Scientist: The target is cytochrome c oxidase subunit 6B1, a small subunit of the mitochondrial respiratory enzyme, and the binder is a 91-residue minibinder.

Target sequence: MAEDMETKIKNYKTAPFDSRFPNQNQTRNCWQNYLDFHRCQKAMTAKGGDISVCEWYQRVYQSLCPTSWVTDWDEQRAEGTFPGKI

Starting binder: MKIIEIDGKIFKLYRQKDGNIMIILIPDPEDESNPVYLGDYDRNTRILEIYDERTDSYHVLDLSDDEKYKNLSDEDIAELAKLFLEYIESQ

Computed backbone of the complex, before any changes:
Amino acid sequence: MAEDMETKIKNYKTAPFDSRFPNQNQTRNCWQNYLDFHRCQKAMTAKGGDISVCEWYQRVYQSLCPTSWVTDWDEQRAEGTFPGKI
Amino acid sequence: MKIIEIDGKIFKLYRQKDGNIMIILIPDPEDESNPVYLGDYDRNTRILEIYDERTDSYHVLDLSDDEKYKNLSDEDIAELAKLFLEYIESQ
């Protein structure tokens, strides 16, 4: 990476939320809720609990995530190649 | 999805149709149980955002005014994200 890039990095700005960047929380929430849904299902199934408590996570990630990401992640989970521990 | 390994860390880049890329970091490839949402790079605006969970905020790097960085490859984006994260952590 060129030395000019280090200069640009040193001049960066921090923002808690910025409407110019509409993806900030959508992709984060997509990812986290997909993980939380499948972790919740696994935990409930393992202890014989009520899996319906996991439904909120599913509704959120289905609303926020690109369909192609969910399709790929579902395939990766079935193959054992998904990066998140589920 | 694109997988890029740099200095013992794995960066997974997930593209959206609109040109945004979500970046997931696996800090230790021997322990893939701990993927971390790192941030997003938007290819149209050329803005990289790295999430800092300590402050619940984003660090923003704007490359839009520099033609040198107009056409970053996925490997370039991952290297940039790595360098930016290292700088943020050194502060």
């Amino acid at each position: 990476m060129a030395e000019d890039m280090e200069t640009k990095i040193k001049n960066y700005k921090t923002a808690p939320f910025d409407s110019r960047f509409p993806n900030q929380n959508q992709t984060r929430n997509c990812w986290q809720n997909y993980l939380d849904f499948h972790r919740c299902q696994k935990a409930m199934t393992a202890k014989g609990g009520d899996i319906s408590v996991c439904e909120w996570y599913q509704r959120v990630y289905q609303s926020l995530c690109p369909t192609s990401w969910v399709t790929d992640w579902d395939e990766q989970r079935a193959e054992g190649t998904f990066p998140g521990k589920i | 999805m694109k997988i890029i390994e740099i200095d013992g860390k794995i960066f997974k880049l997930y593209r959206q149709k609109d040109g945004n890329i979500m970046i997931i970091l696996i800090p230790d490839p021997e322990d893939e149980s701990n993927p971390v949402y790192l941030g997003d790079y938007d290819r149209n605006t050329r803005i990289l955002e790295i999430y800092d969970e300590r402050t619940d905020s984003y660090h923003v790097l704007d490359l839009s005014d520099d033609e040198k960085y107009k056409n970053l490859s996925d490997e370039d984006i991952a290297e940039l994200a790595k360098l930016f994260l290292e700088y943020i952590e050194s502060q």

What does the site look like?

Colleague: It spans the target's N-terminal helix around Met5 and Ile9, a helical surface bearing Arg28, Trp31 and Trp69, and the C-terminal loop around Pro83. All structures and binding effects here are computed, not measured.

Scientist: How does the first replacement in the binder, E32P, fare?

Colleague: Glu32 sits in a loop, grazing the target's Pro83, Gly84 and Lys85. The design ranks better and becomes the template, the basis for further replacements. Proline only grazes Pro83 and Gly84, and a few contacts elsewhere disappear, so contacts don't explain the gain. Its ring may stiffen the loop.

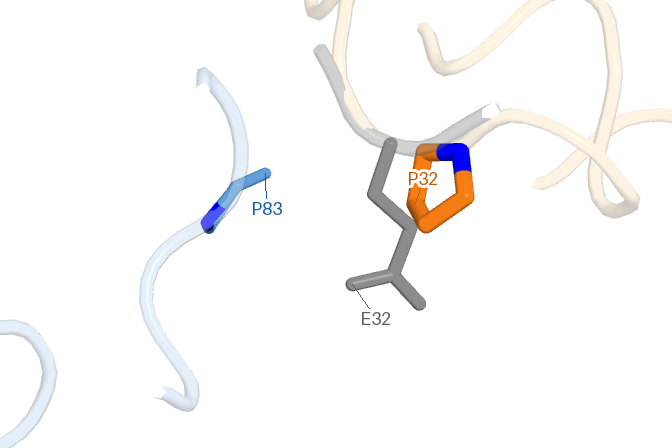
E32P near the target's Pro83, with the old side chain gray, the new one orange and target residues blue. In every panel, a dashed line is a polar contact in that particular model; the discussion ignores those that don't recur across predictions.

Scientist: What about P35A/E79L/Y87F?

Colleague: The binder's Pro35, in strand 4, rests against the target's Trp31, Pro83 and Gly84. In the binder's helix, Glu79 has no lasting partner and Tyr87 touches the target's Lys10. Predicted binding is improved, making this the template. Ala35 has the backbone NH that proline lacks and forms a backbone hydrogen bond with Pro83. Leu79 meets the target's Ala2 and Met5, and Phe87 its Ile9 and Tyr12. Backbone pairing and nonpolar burial could both help, but the credit can't be divided.

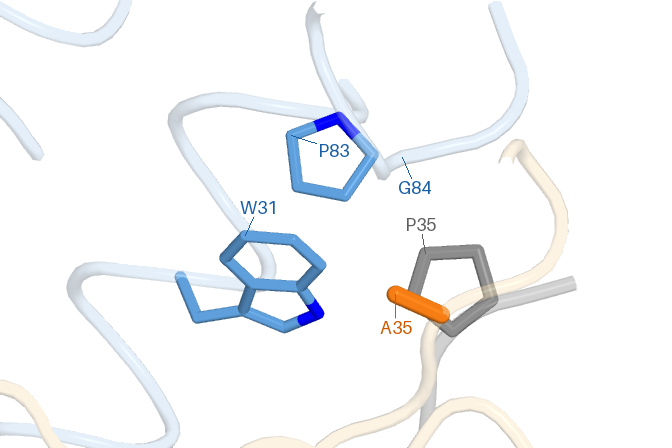
P35A beside the target's Trp31, Pro83 and Gly84.

Scientist: And A35N/V36K/K68E?

Colleague: The binder's Ala35 contacts the target's Trp31 and Pro83, Val36 brushes Trp31, and Lys68, in a loop, forms a salt bridge with the target's Asp4. This combination ranks far worse. Asn35 still hydrogen-bonds to Pro83 but leaves Trp31, Lys36 finds no stable partner, and Glu68 puts negative charge near Asp4. The binder's Ser33 also loses its backbone bond to the target's Lys85. Poorer packing and repulsion are both plausible causes.

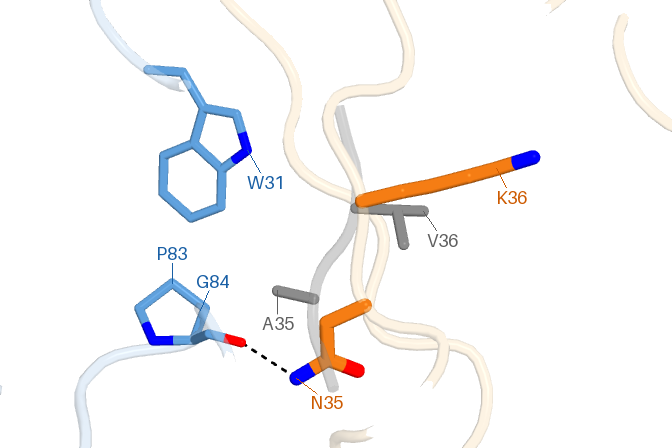
A35N/V36K with the target's Trp31, Pro83 and Gly84.

Scientist: What happens with S33D/K68D/F87Y?

Colleague: The binder's loop residue Ser33 pairs its backbone with the target's Lys85, Lys68 bridges to Asp4, and Phe87 lies against Ile9 and Tyr12. Predicted binding is essentially unchanged, so the template stays. Asp33 keeps the pairing and touches Pro83, Asp68 loses the bridge, and Tyr87 trades Tyr12 for Lys10. That salt bridge seems dispensable, unless opposing effects cancel.

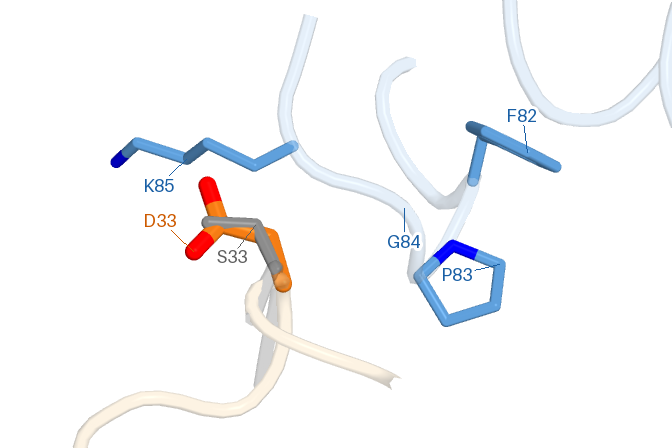
S33D alongside the target's Phe82, Pro83, Gly84 and Lys85.

Scientist: What does Q16D do alone?

Colleague: Gln16, in the binder's strand 2, leans on the target's Trp69. The replacement is predicted to weaken binding. Aspartate only skims Pro66 and Trp69, probably because a shorter, charged side chain covers an aromatic ring poorly.

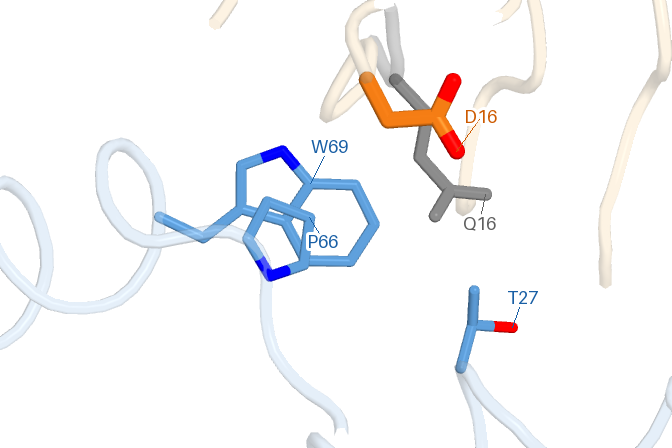
Q16D near the target's Thr27, Pro66 and Trp69.

Scientist: Next is Q16M/I24W/L79F.

Colleague: In the template, Gln16 touches the target's Trp69, Ile24 in strand 3 touches its Trp31, and Leu79 its Ala2 and Met5. The design ranks far worse. No reliable bound arrangement emerges, so there are no new contacts to interpret. The larger rings might crowd the interface, but no single replacement can be blamed.

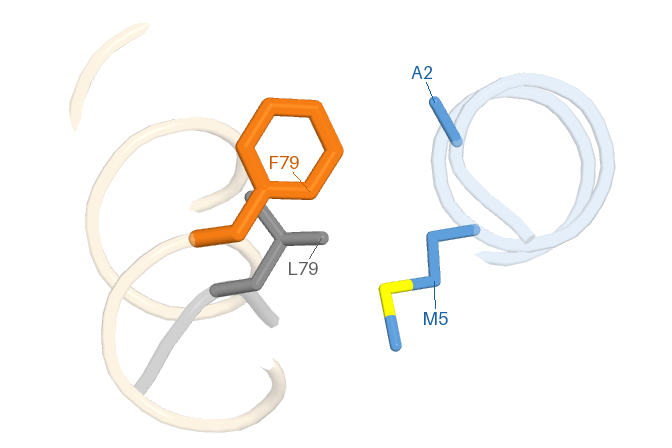
L79F with the target's Ala2 and Met5.

Scientist: How about L80F?

Colleague: Leu80, in the binder's helix, nestles against the target's Met5 and Ile9. The ranking hardly moves. Phenylalanine keeps both partners, although the binder's Asp66 loses its salt bridge to the target's Lys8 and Tyr69 loses hold of Met5. Either hydrophobic side chain seems adequate.

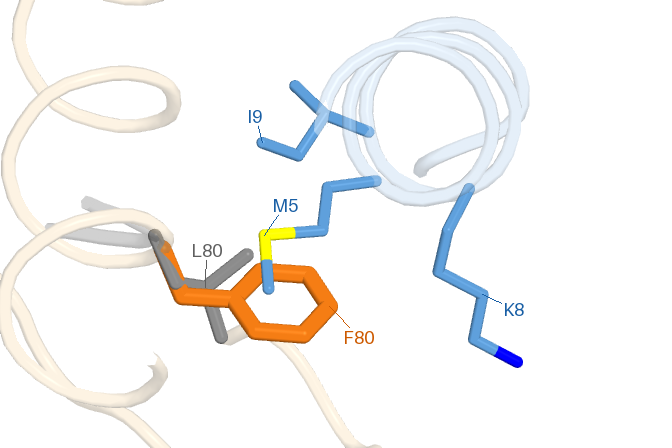
L80F among the target's Met5, Lys8 and Ile9.

Scientist: And N20F?

Colleague: Asn20, in the binder's strand 3, makes only glancing contact with the target's Thr27. Predicted binding is reduced. Phenylalanine settles against Thr27, but the binder's Tyr58 loses its packing and hydrogen bond with the target's Asn25. The ring may disturb this polar patch more than the added contact is worth.

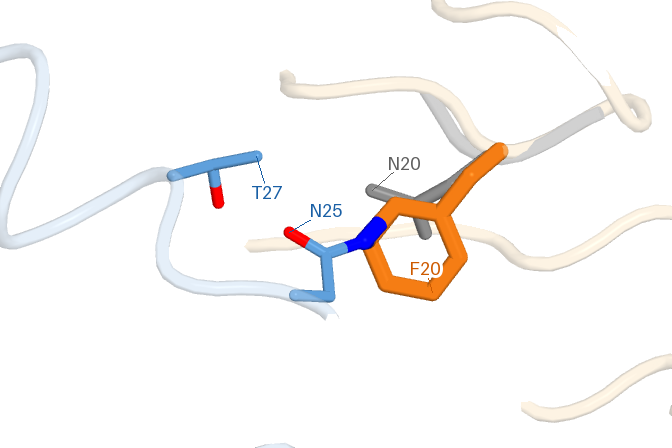
N20F beside the target's Asn25 and Thr27.

Scientist: Where does E49T land?

Colleague: Glu49, in the binder's strand 5, lies against the target's Gln24. This design ranks about level with the template, which stays. Threonine hydrogen-bonds to Gln24 and touches both it and the target's Phe21, while the binder's Tyr58 shifts its packing from Asn25 to Gln24. A negative charge appears unnecessary here.

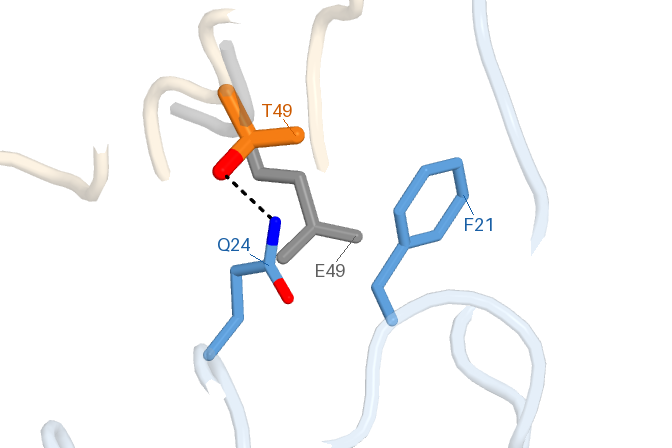
E49T with the target's Phe21 and Gln24.

Scientist: What comes of A35Y/D76H/L80N?

Colleague: The binder's Ala35 sits against the target's Trp31 and pairs with Pro83. In the binder's helix, Asp76 touches the target's Met5, and Leu80 both Met5 and Ile9. Together the replacements are predicted to impair binding severely. Tyr35 contacts the target's Trp31, Leu35 and Gly84 and hydrogen-bonds to Arg39, but the backbone bonds to Pro83 and Lys85 vanish. His76 loses Met5, and Asn80 loses Ile9. Bulk may displace the target's loop while polarity spoils the helix packing, though neither effect is isolated.

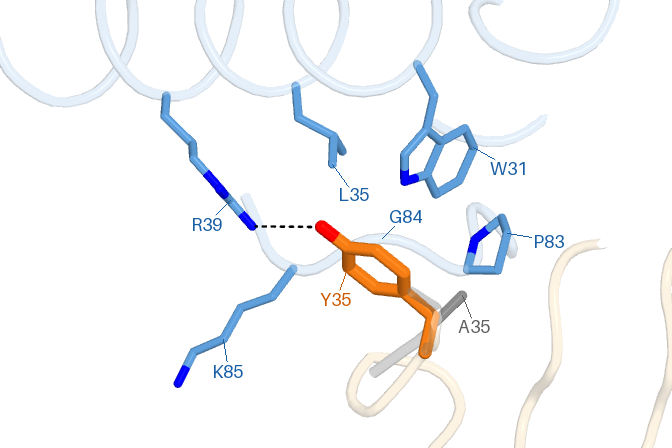
A35Y amid the target's Trp31, Leu35, Arg39, Pro83, Gly84 and Lys85.

Scientist: And I26F?

Colleague: Ile26, in the binder's strand 3, just brushes the target's Pro83. Predicted binding is sharply reduced. Phenylalanine presses against Pro83, and the binder's Ala35 loses its backbone bond to that residue. The ring probably nudges the target's loop out of position, so more contact need not mean a better fit.

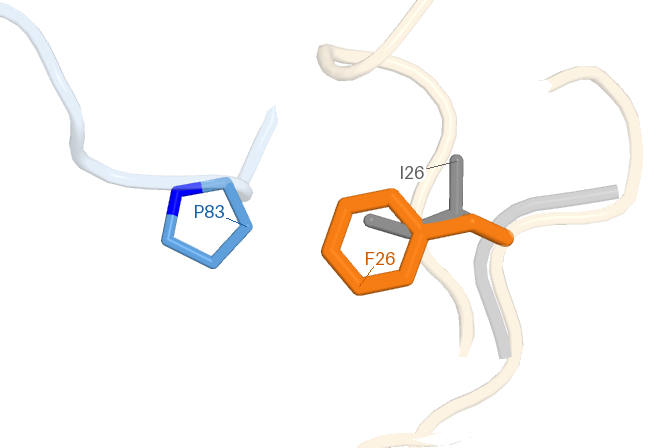
I26F next to the target's Pro83.

Scientist: What does Y69F change?

Colleague: The binder's loop residue Tyr69 rests against the target's Met5 and Lys8 and hydrogen-bonds to the backbone of Asp4 and Met5. The design ranks much the same. Phenylalanine gives up those bonds but contacts Met1, Asp4, Met5 and Lys8, suggesting that ring packing can make up for the missing hydroxyl.

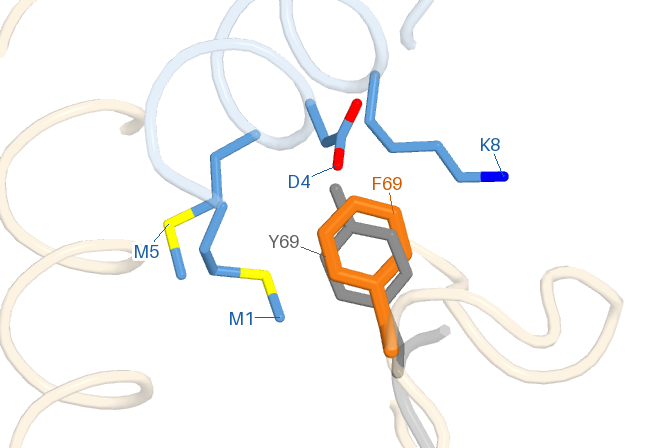
Y69F with the target's Met1, Asp4, Met5 and Lys8.

Scientist: How does S33G compare?

Colleague: The binder's Ser33 holds the target's Lys85 backbone to backbone. Predicted binding stays about where it was. Glycine makes the same bond, which needs no side chain, so the serine hydroxyl probably adds little.

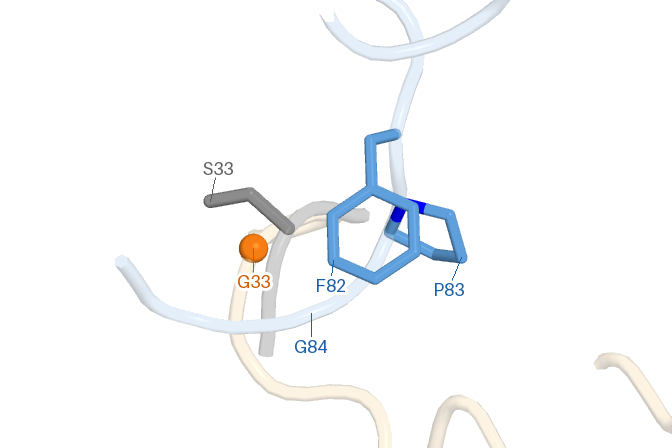
S33G beside the target's Phe82, Pro83 and Gly84.

Scientist: And S33Y at the same position?

Colleague: Again the template has serine, with its backbone bond to the target's Lys85. This replacement is predicted to strengthen binding, and the design becomes the template. Tyrosine keeps the bond, lies against the target's Thr81 and Phe82, and hydrogen-bonds to the backbone of Gly80. It likely helps by reaching a stretch of loop that serine, glycine and aspartate leave unused.

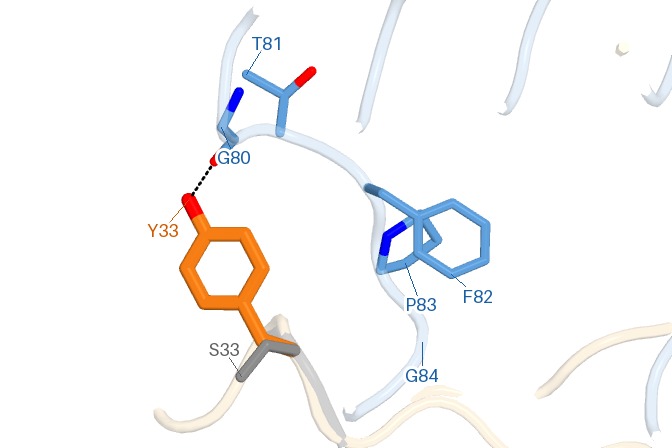
S33Y along the target's Gly80, Thr81, Phe82, Pro83 and Gly84.

Scientist: What about D76E?

Colleague: The binder's Asp76 touches the target's Met5. There is no appreciable change in rank. Glutamate only skims Met1 and Met5, so the original contact probably contributes little.

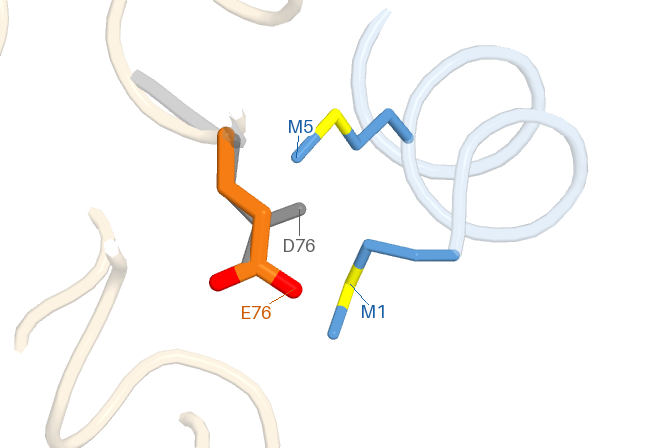
D76E near the target's Met1 and Met5.

Scientist: Does reversing a charge with K12E matter?

Colleague: Lys12, in the binder's strand 2, rests on the target's Pro83. Predicted binding is effectively unchanged. Glutamate draws back from Pro83 while the binder's Ile26 moves in, and Tyr33 loses contact with the target's Thr81. With no salt bridge at stake, the charge seems unimportant.

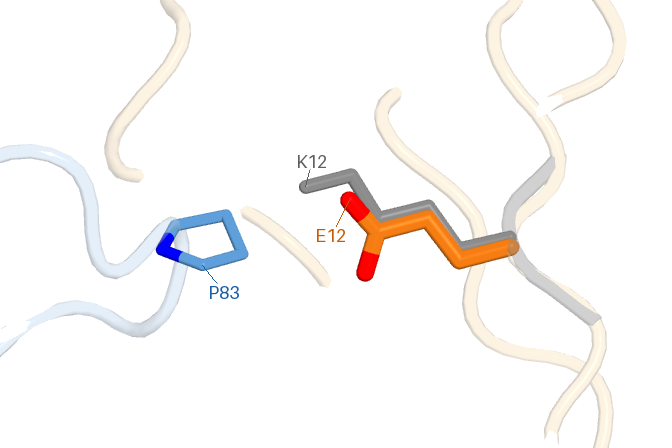
K12E beside the target's Pro83.

Scientist: And L79I?

Colleague: The binder's Leu79 covers the target's Ala2 and Met5. The two designs rank about equally, and the template stays. Isoleucine merely grazes Met5, and the binder's Tyr69 loses contact with the target's Lys8. Leucine's closer fit appears not to be essential.

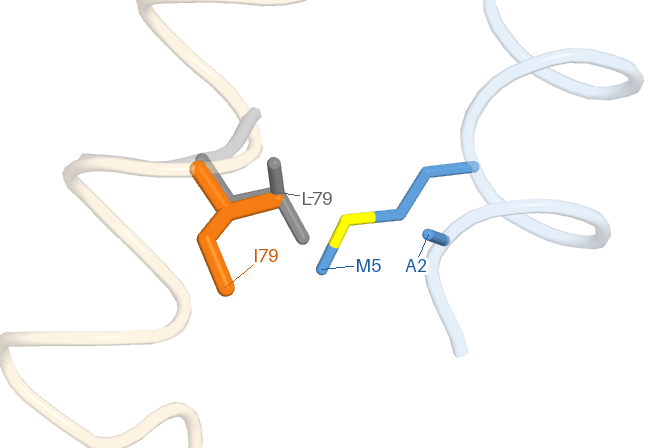
L79I with the target's Ala2 and Met5.

Scientist: Which design is best overall?

Colleague: The one carrying E32P/S33Y/P35A/E79L/Y87F. It ranks far better than the start, and its interface is predicted with confidence.

Final binder: MKIIEIDGKIFKLYRQKDGNIMIILIPDPEDPYNAVYLGDYDRNTRILEIYDERTDSYHVLDLSDDEKYKNLSDEDIALLAKLFLEFIESQ

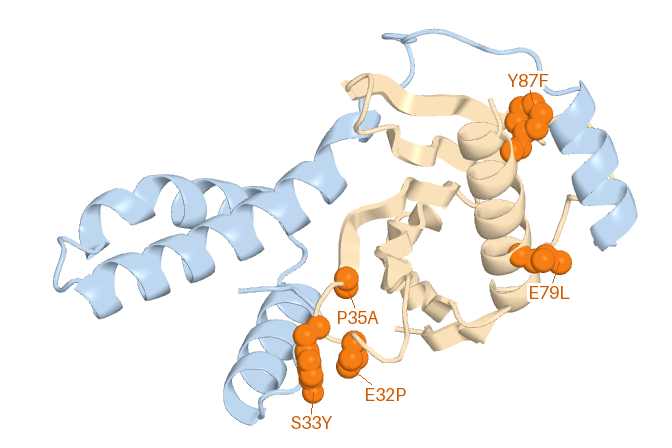
The final complex, with the target pale blue, the binder pale orange and side chains that differ from the start as orange spheres.

Scientist: So what does this target want from a binder?

Colleague: The predictions favor backbone pairing with its C-terminal loop, at Pro83 and Lys85. On the binder, that suggests proline at 32, tyrosine at 33 to reach along the loop, and a small residue such as alanine at 35.

They also favor nonpolar cover for the target's Met5, Ile9 and Tyr12, supplied by the binder's Leu79, Leu80, Phe84 and Phe87, with an aromatic ring at 69. Similar hydrophobic residues are tolerated at 79 and 80, namely isoleucine and phenylalanine respectively.

In between, the binder's Tyr14, Gln16 and Met22 cover the target's Trp69, while Ile24 and Tyr37 meet its Trp31. The binder's Tyr58 hydrogen-bonds to the target's Gln24, Asn25 and Arg28, and its Asp56, Asp65 and Asp66 pair with Arg28 or Lys8, though most of these positions go untested.

The predictions argue against phenylalanine at binder positions 20 and 26 and aspartate at 16. Larger residues at 24 or 35 and a polar one at 80 are also suspect, although they appear only alongside other replacements. Added bulk seems to pay where it reaches free surface and leaves the existing hydrogen bonds intact.